# Editing a minibinder against a DUF2195 family protein

Our starting design is a 63-residue minibinder with a helix followed by strands, and it has no reliably predicted way of sitting on its target, a DUF2195 family protein from Pseudomonadota. Every structure and every effect described here is computed, not measured.

Target sequence: MAARKYKFIFVFLVSSCAVANDSGSINISNQLSSCITVTNTAVSEDSEIPVFSFDLKVDKPISECGCKSALGAYTVYTISGDFKSYILGGKVGFIASSHKLLPLSAEKKLINKKKLVIELSCAQPD

Starting binder: MSEKVRKKAEKRKKLFSKYGNLKVEIKIRGNRFSLRLTSDKFRAIAYFRINENGDVILERFEQ

Structure prediction before any mutation:
């Protein structure tokens, strides 16, 4: 009666190592919060190009928040520990309430399982 | 070389077309390409670069 086969079955249930941060997290830093409101946020999870979608509500012109035009910008960072790494940026119009689609990366693996910050701000001039 | 860049650009065109009835036009210049995305109420340009390892880098997106 020396069959100790099941002792190795506890192969550590290493299944735990497979689930860390599958979804990641997204934080929105709205630098124009007195002028625009962001709601209904989502990220496409099943595409090689992750796209951030949201509903933009323009409460008042962003010129009243210090912008020089109705053109805004978005900037994507990853945060890893204490480090903030730039991913990409672009310009986006904040003229009228609308549904926005903003790509976060050219490849999902560049942002996968990472904490993201999407910063909304005035576009640089000019 | 141009064929390899075009293949990567065509893949990205296919991916962007999934975001609803977008017309996608490719422009290729060396190791860079851009996609012009248009529909009735959406216009944007995405700029890409292919690095030395063959990775596709989205450098800029303008809407």
């Amino acid at each position: 009666m020396a069959a100790r086969k099941y002792k190795f079955i506890f192969v550590f249930l290493v299944s735990s190592c497979a689930v860390a941060n599958d979804s990641g997290s997204i934080n929105i830093s709205n630098q124009l919060s007195s002028c625009i409101t962001v709601t209904n946020t989502a990220v496409s999870e099943d595409s090689e190009i992750p796209v951030f979608s949201f509903d933009l509500k323009v409460d008042k012109p962003i010129s009243e928040c210090g912008c020089k035009s109705a053109l805004g910008a978005y900037t994507v960072y990853t945060i890893s520990g204490d480090f903030k790494s730039y991913i990409l940026g672009g310009k986006v119009g904040f003229i009228a309430s609308s549904h926005k689609l903003l790509p976060l990366s050219a490849e999902k693996k560049l942002i996968n399982k990472k904490k993201l910050v999407i910063e909304l701000s005035c576009a640089q001039p000019d | 070389m141009s064929e390899k860049v075009r293949k990567k650009a065509e893949k990205r065109k296919k991916l962007f077309s999934k975001y609803g009835n977008l017309k996608v036009e490719i422009k290729i210049r060396g190791n860079r390409f851009s996609l012009r995305l248009t529909s009735d109420k959406f216009r944007a340009i995405a700029y890409f670069r292919i690095n030395e390892n063959g990775d596709v880098i989205l450098e800029r997106f303008e809407q």

## E to R at position 59

Q: What is the predicted binding consequence of E to R at position 59?

A: None. Reversing this charge on the binder's fourth strand leaves its placement just as uncertain. The starting sequence remains the working design.

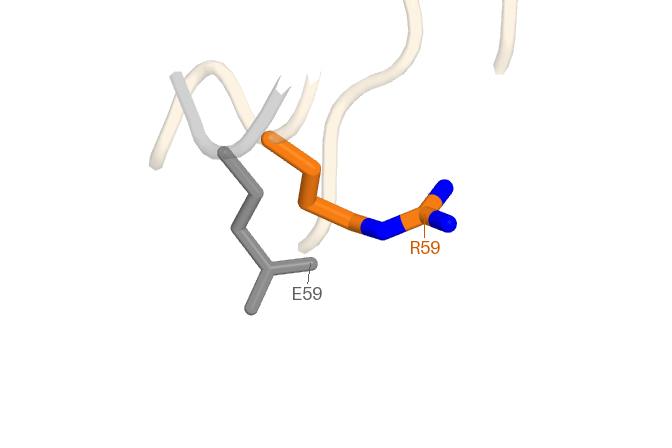
E to R at position 59, with the old side chain gray and the new one orange; target residues, blue in close-ups, are too distant to appear. Throughout, dashed lines are the polar contacts of just the one model drawn; the text follows the consensus of the predictions, so the two can differ.

## R to M at position 12, L to S at position 58

Q: Would you estimate that R to M at position 12, with L to S at position 58, strengthens, weakens or preserves binding?

A: Weakens, by this estimate. The edits lie in the first helix and fourth strand, but without a dependable pose, no contacts explain the result. Both are dropped.

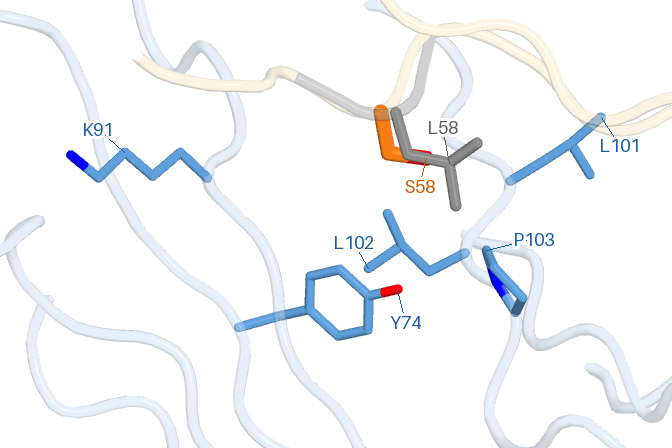
L to S at position 58, with the old binder laid onto the new pose beside target Y74, K91 and L101 to P103.

## V to H at position 56

Q: Does V to H at position 56 help, hurt or make no difference?

A: It hurts predicted binding. A nonpolar side chain on the fourth strand turns polar, but the binder still finds no clear placement, so the cause is unknown. Valine stays.

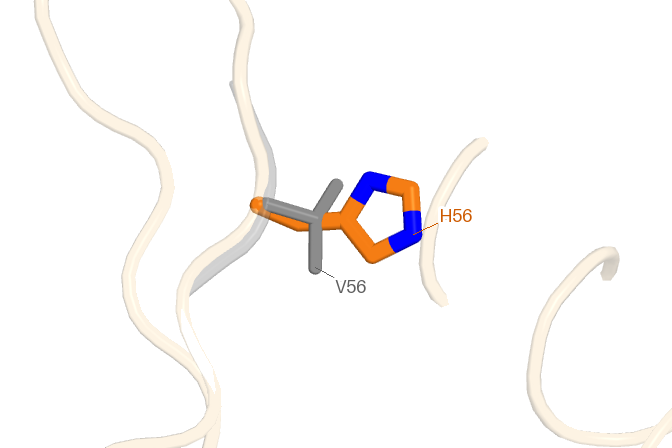
V to H at position 56, with the old binder laid onto the new pose and no target residue near enough to draw.

## R to Y at position 12, L to E at position 15

Q: What is the expected effect on binding of R to Y at position 12 with L to E at position 15?

A: Positive. A definite pose emerges, with both helix residues against target I49. Binder Y12 hydrogen bonds to the target's A106 backbone, while binder E15 bonds to target S47 and the E48 backbone and also leans on E48. Neither edit can take sole credit, and both enter the working design.

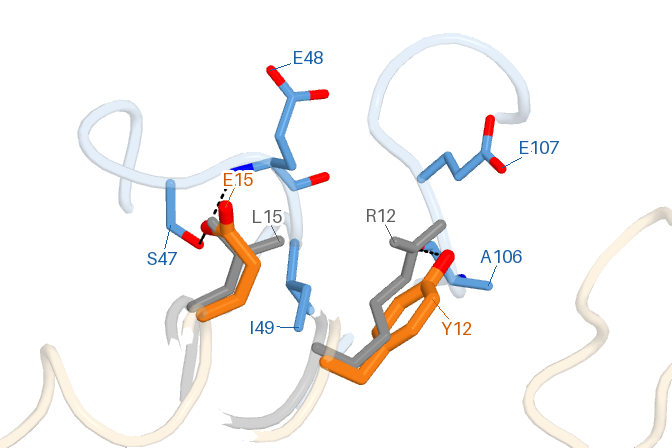
R to Y at position 12 and L to E at position 15, with target S47, E48, I49, A106 and E107.

## E to V at position 15

Q: Which word describes the modelled binding consequence of E to V at position 15?

A: Decline. Valine rests against target I49 and V51, but its side chain cannot hydrogen bond to S47 or E48. The pose shifts, and binder Y12 moves its bond from the backbone of target A106 to that of S105. Glutamate's bonds probably help position the helix, and it stays.

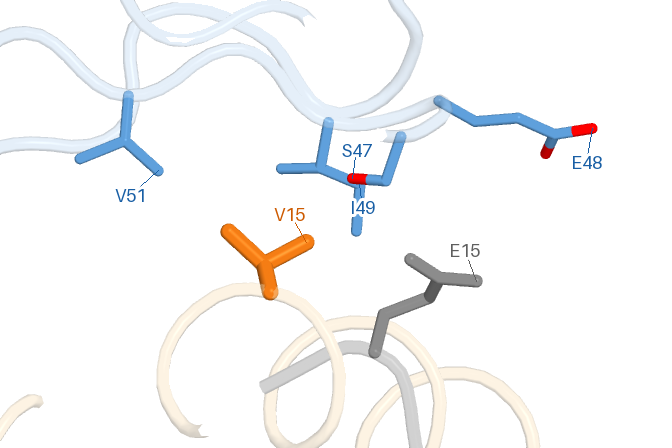
E to V at position 15, with target S47, E48, I49 and V51.

## Y to L at position 19

Q: What is your best estimate of how Y to L at position 19 affects binding?

A: It strengthens it, by this estimate. On the helix, tyrosine hydrogen bonds to target S44 and contacts S47 and V51, whereas leucine keeps only V51. A smaller nonpolar side chain may fit this spot well enough to outweigh the lost bond. Leucine joins the working design.

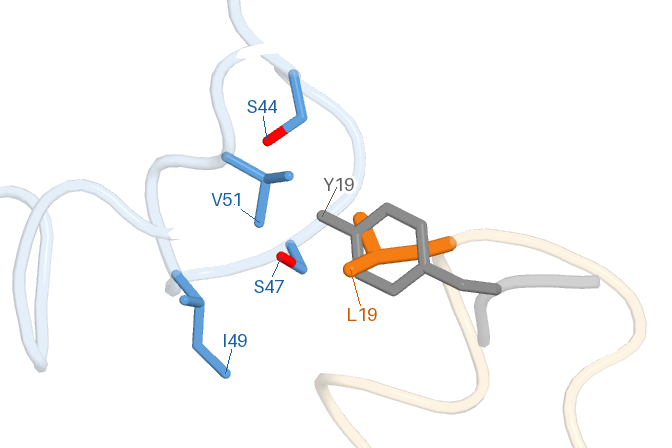
Y to L at position 19, with target S44, S47, I49 and V51.

## K to E at position 18, F to V at position 61

Q: Rate K to E at position 18 with F to V at position 61: helps, hurts or neutral?

A: Hurts, badly, in the prediction. Beforehand, binder K18 on the helix grazes target D46. Binder F61 on the fourth strand nestles against target Y74, L102 and P103 and pairs its backbone with G89. Afterward, no trustworthy pose remains. Charge repulsion, the missing ring or both could be responsible, and neither edit is kept.

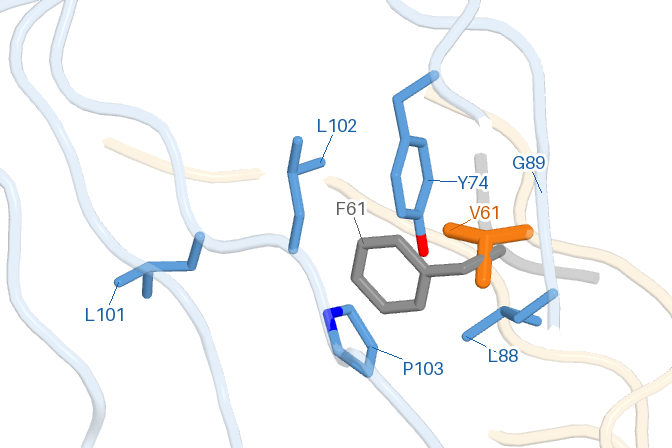
F to V at position 61, with the variant laid onto the earlier pose among target Y74, L88, G89 and L101 to P103.

## E to L at position 15

Q: What is the computed effect on binding of E to L at position 15?

A: Strongly negative. Leucine still lies against target E48 and I49 and removes a close pairing of negative charges, but it loses the hydrogen bond to the E48 backbone. Binder Q63 also leaves target K100. As with valine, packing seems a poor substitute for polar bonding, so glutamate remains.

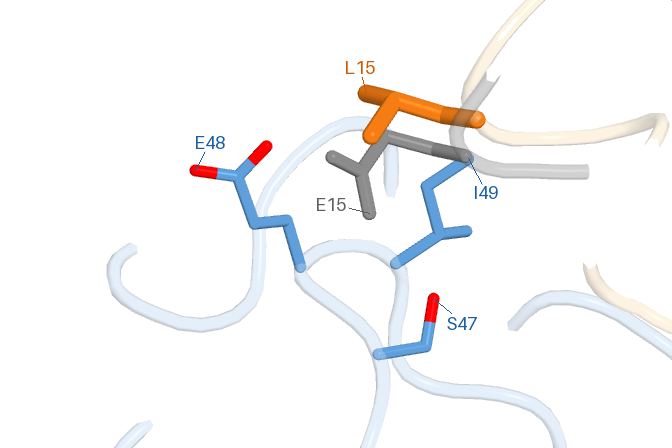
E to L at position 15, with target S47, E48 and I49.

## L to Y at position 19, E to Q at position 59

Q: What is predicted for binding after L to Y at position 19 and E to Q at position 59?

A: Decline. Tyrosine adds hydrogen bonds to target S44 and the I49 backbone, while binder position 59 only skims target L88 and G89 in either form. This agrees with the earlier preference for leucine, though glutamine may contribute. The working design is unchanged.

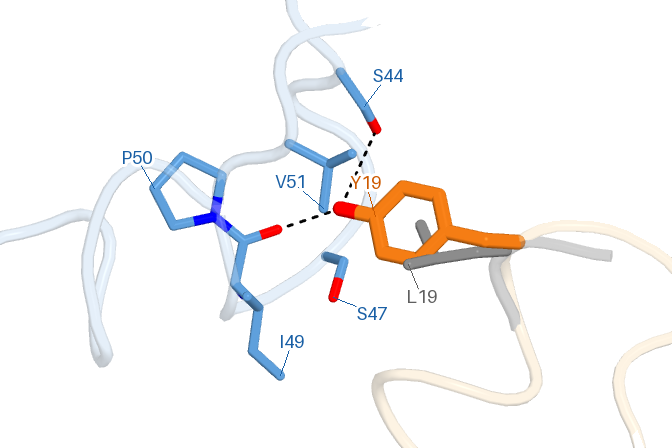
L to Y at position 19, with target S44, S47, I49, P50 and V51.

## K to Y at position 18

Q: Does K to Y at position 18 strengthen, weaken or preserve binding?

A: Weakens it greatly, by this estimate. Lysine merely brushes target D46, and tyrosine makes no lasting contact, so contacts alone cannot explain so large a loss. Perhaps the positive charge complements the target's acidic loop, around D46 and E48, from a distance. Lysine stays.

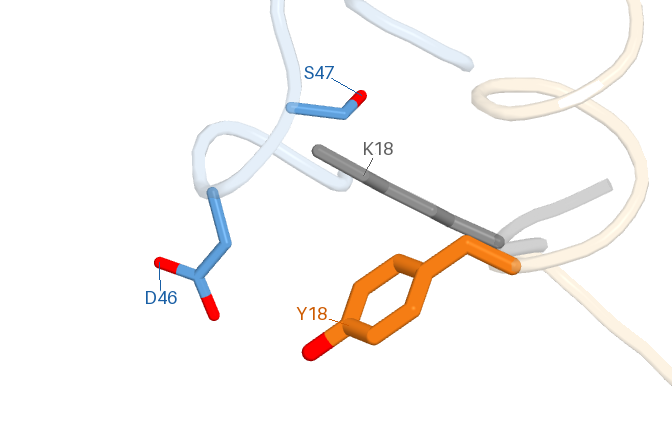
K to Y at position 18, with target D46 and S47.

## E to D at position 62

Q: How would you rate E to D at position 62?

A: It helps predicted binding. On the fourth strand, glutamate hardly meets target K91, but aspartate hydrogen bonds to its backbone. Being one carbon shorter probably places the same charge better. The close approach of binder E15 to target E48, both negative, also eases here. Aspartate is carried forward.

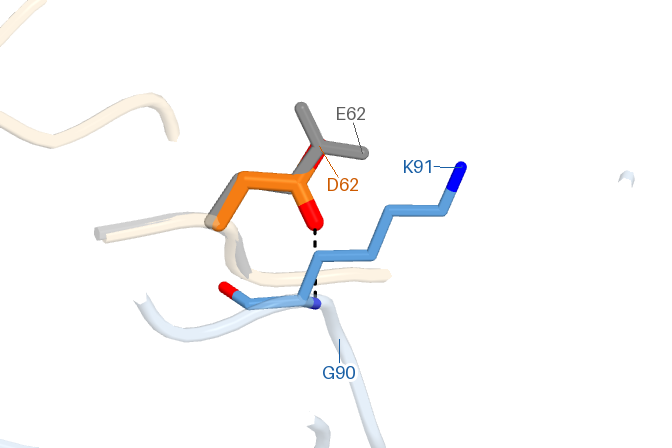
E to D at position 62, with target G90 and K91.

## Y to F at position 12, K to Q at position 18

Q: What effect on binding is expected from Y to F at position 12 with K to Q at position 18?

A: Sharply negative. Phenylalanine contacts target I49 and A106 but lacks the hydroxyl that bonds to the A106 backbone. Glutamine gives up lysine's charge and its light touch on target D46 and S47. Either loss could matter, and both edits are discarded.

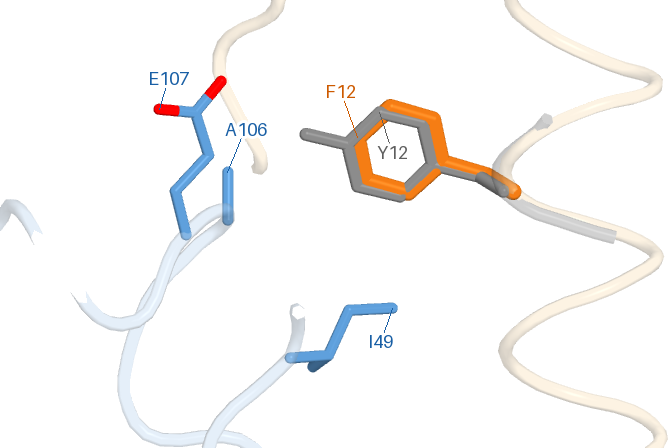
Y to F at position 12, with target I49, A106 and E107.

## F to Y at position 42

Q: Can you give the modelled binding consequence of F to Y at position 42?

A: Decline. Both rings reach from the third strand to target L101, and tyrosine adds a bond to its backbone. Elsewhere, binder Q63 gains target L102 while binder F16 loses target P103. Accommodating the hydroxyl may disturb nearby packing. Phenylalanine is retained.

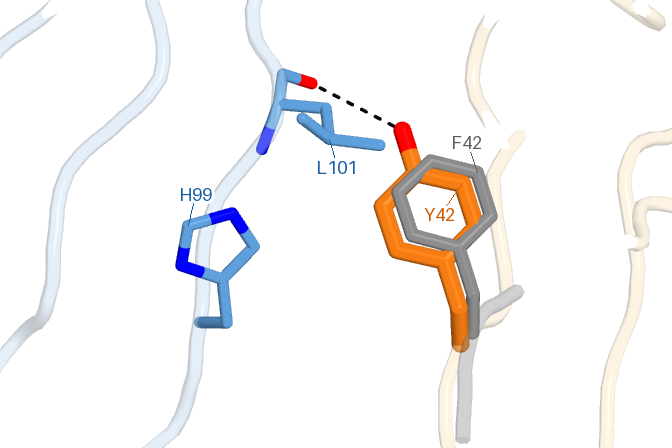
F to Y at position 42, with target H99 and L101.

## L to F at position 22

Q: Would you expect L to F at position 22 to strengthen, weaken or preserve binding?

A: Strengthen, by this estimate. Leucine in this binder loop has no consistent target contact, and phenylalanine only just reaches target L101. Binder L19 also gains contact with target S47. These small changes explain little, though the ring may help seat the helix. Phenylalanine enters the working design.

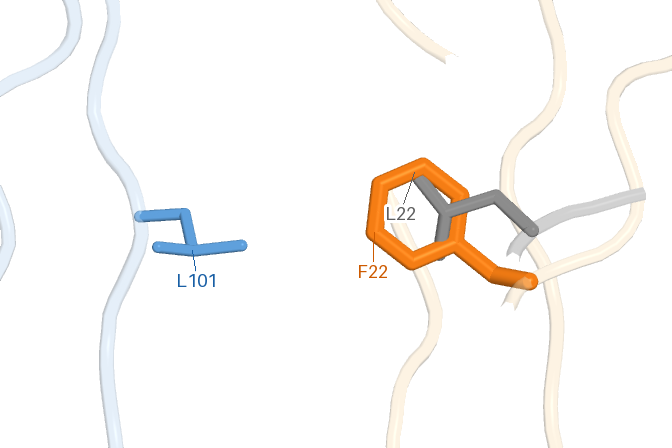
L to F at position 22, with target L101.

## L to Y at position 19, R to Y at position 60

Q: Is L to Y at position 19 with R to Y at position 60 helpful, harmful or neutral?

A: Harmful to predicted binding. Binder Y19 hydrogen bonds along the target loop at S44, D46, S47 and I49, but binder E15 loses its own bond to S47. On the fourth strand, Y60 settles on target G89 and G90, which arginine only grazes. Tyrosine may be crowding the loop, although the edits cannot be separated. Neither is kept.

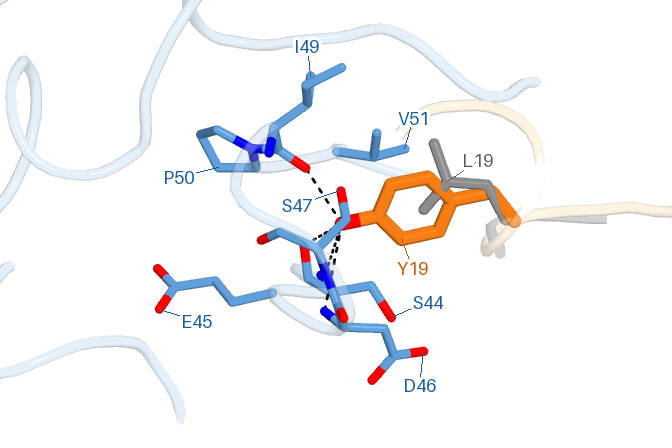
L to Y at position 19, with target S44 to S47 and I49 to V51.

## F to M at position 61

Q: What is the computed effect on binding of F to M at position 61?

A: Negative. Methionine keeps target Y74, P103 and the backbone pairing with G89, but loses L102. Binder Q63 picks up that contact while losing its backbone bond to target G93. A rigid ring probably fills this patch better than a flexible chain, so phenylalanine stays.

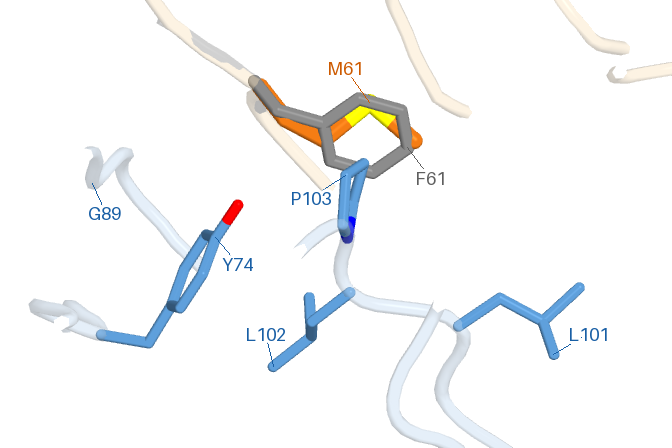
F to M at position 61, with target Y74, G89 and L101 to P103.

## What this target wants

The best design overall carries R to Y at position 12, L to E at position 15, Y to L at position 19, L to F at position 22 and E to D at position 62. It is predicted to bind far better than the start, with a confidently modelled interface.

Final binder: MSEKVRKKAEKYKKEFSKLGNFKVEIKIRGNRFSLRLTSDKFRAIAYFRINENGDVILERFDQ

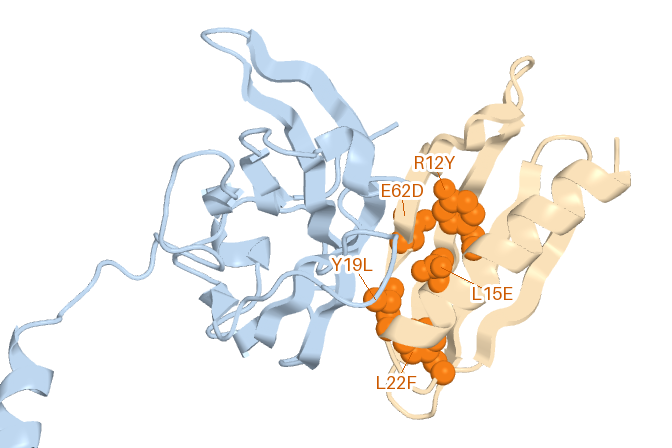
The whole final complex, with the target pale blue, the binder pale orange and side chains that differ from the start as orange spheres.

On the binder's helix, the predictions favor side chains that complement the target loop from D46 to I49: a hydrogen-bonding glutamate at 15, despite nearby target E48, a positive lysine at 18 and a compact leucine at 19. Binder Y12 and F16 lay aromatic rings against target I49, with the tyrosine also bonding to the A106 backbone.

On the binder's fourth strand, they favor an aromatic ring at 61 against target Y74, L102 and P103, and a short acid at 62 by the target's K91 backbone. Binder L58 adds nonpolar packing, while F61 and Q63 pair their backbones with the target strand from G89 to G93. Near target L101, phenylalanine is preferred at binder positions 22 and 42.

The predictions discourage valine or leucine at 15, replacing lysine at 18, tyrosine at 19 or 42, and giving up the ring at 61. Those tyrosines carry a wider lesson: an added hydrogen bond need not improve predicted binding.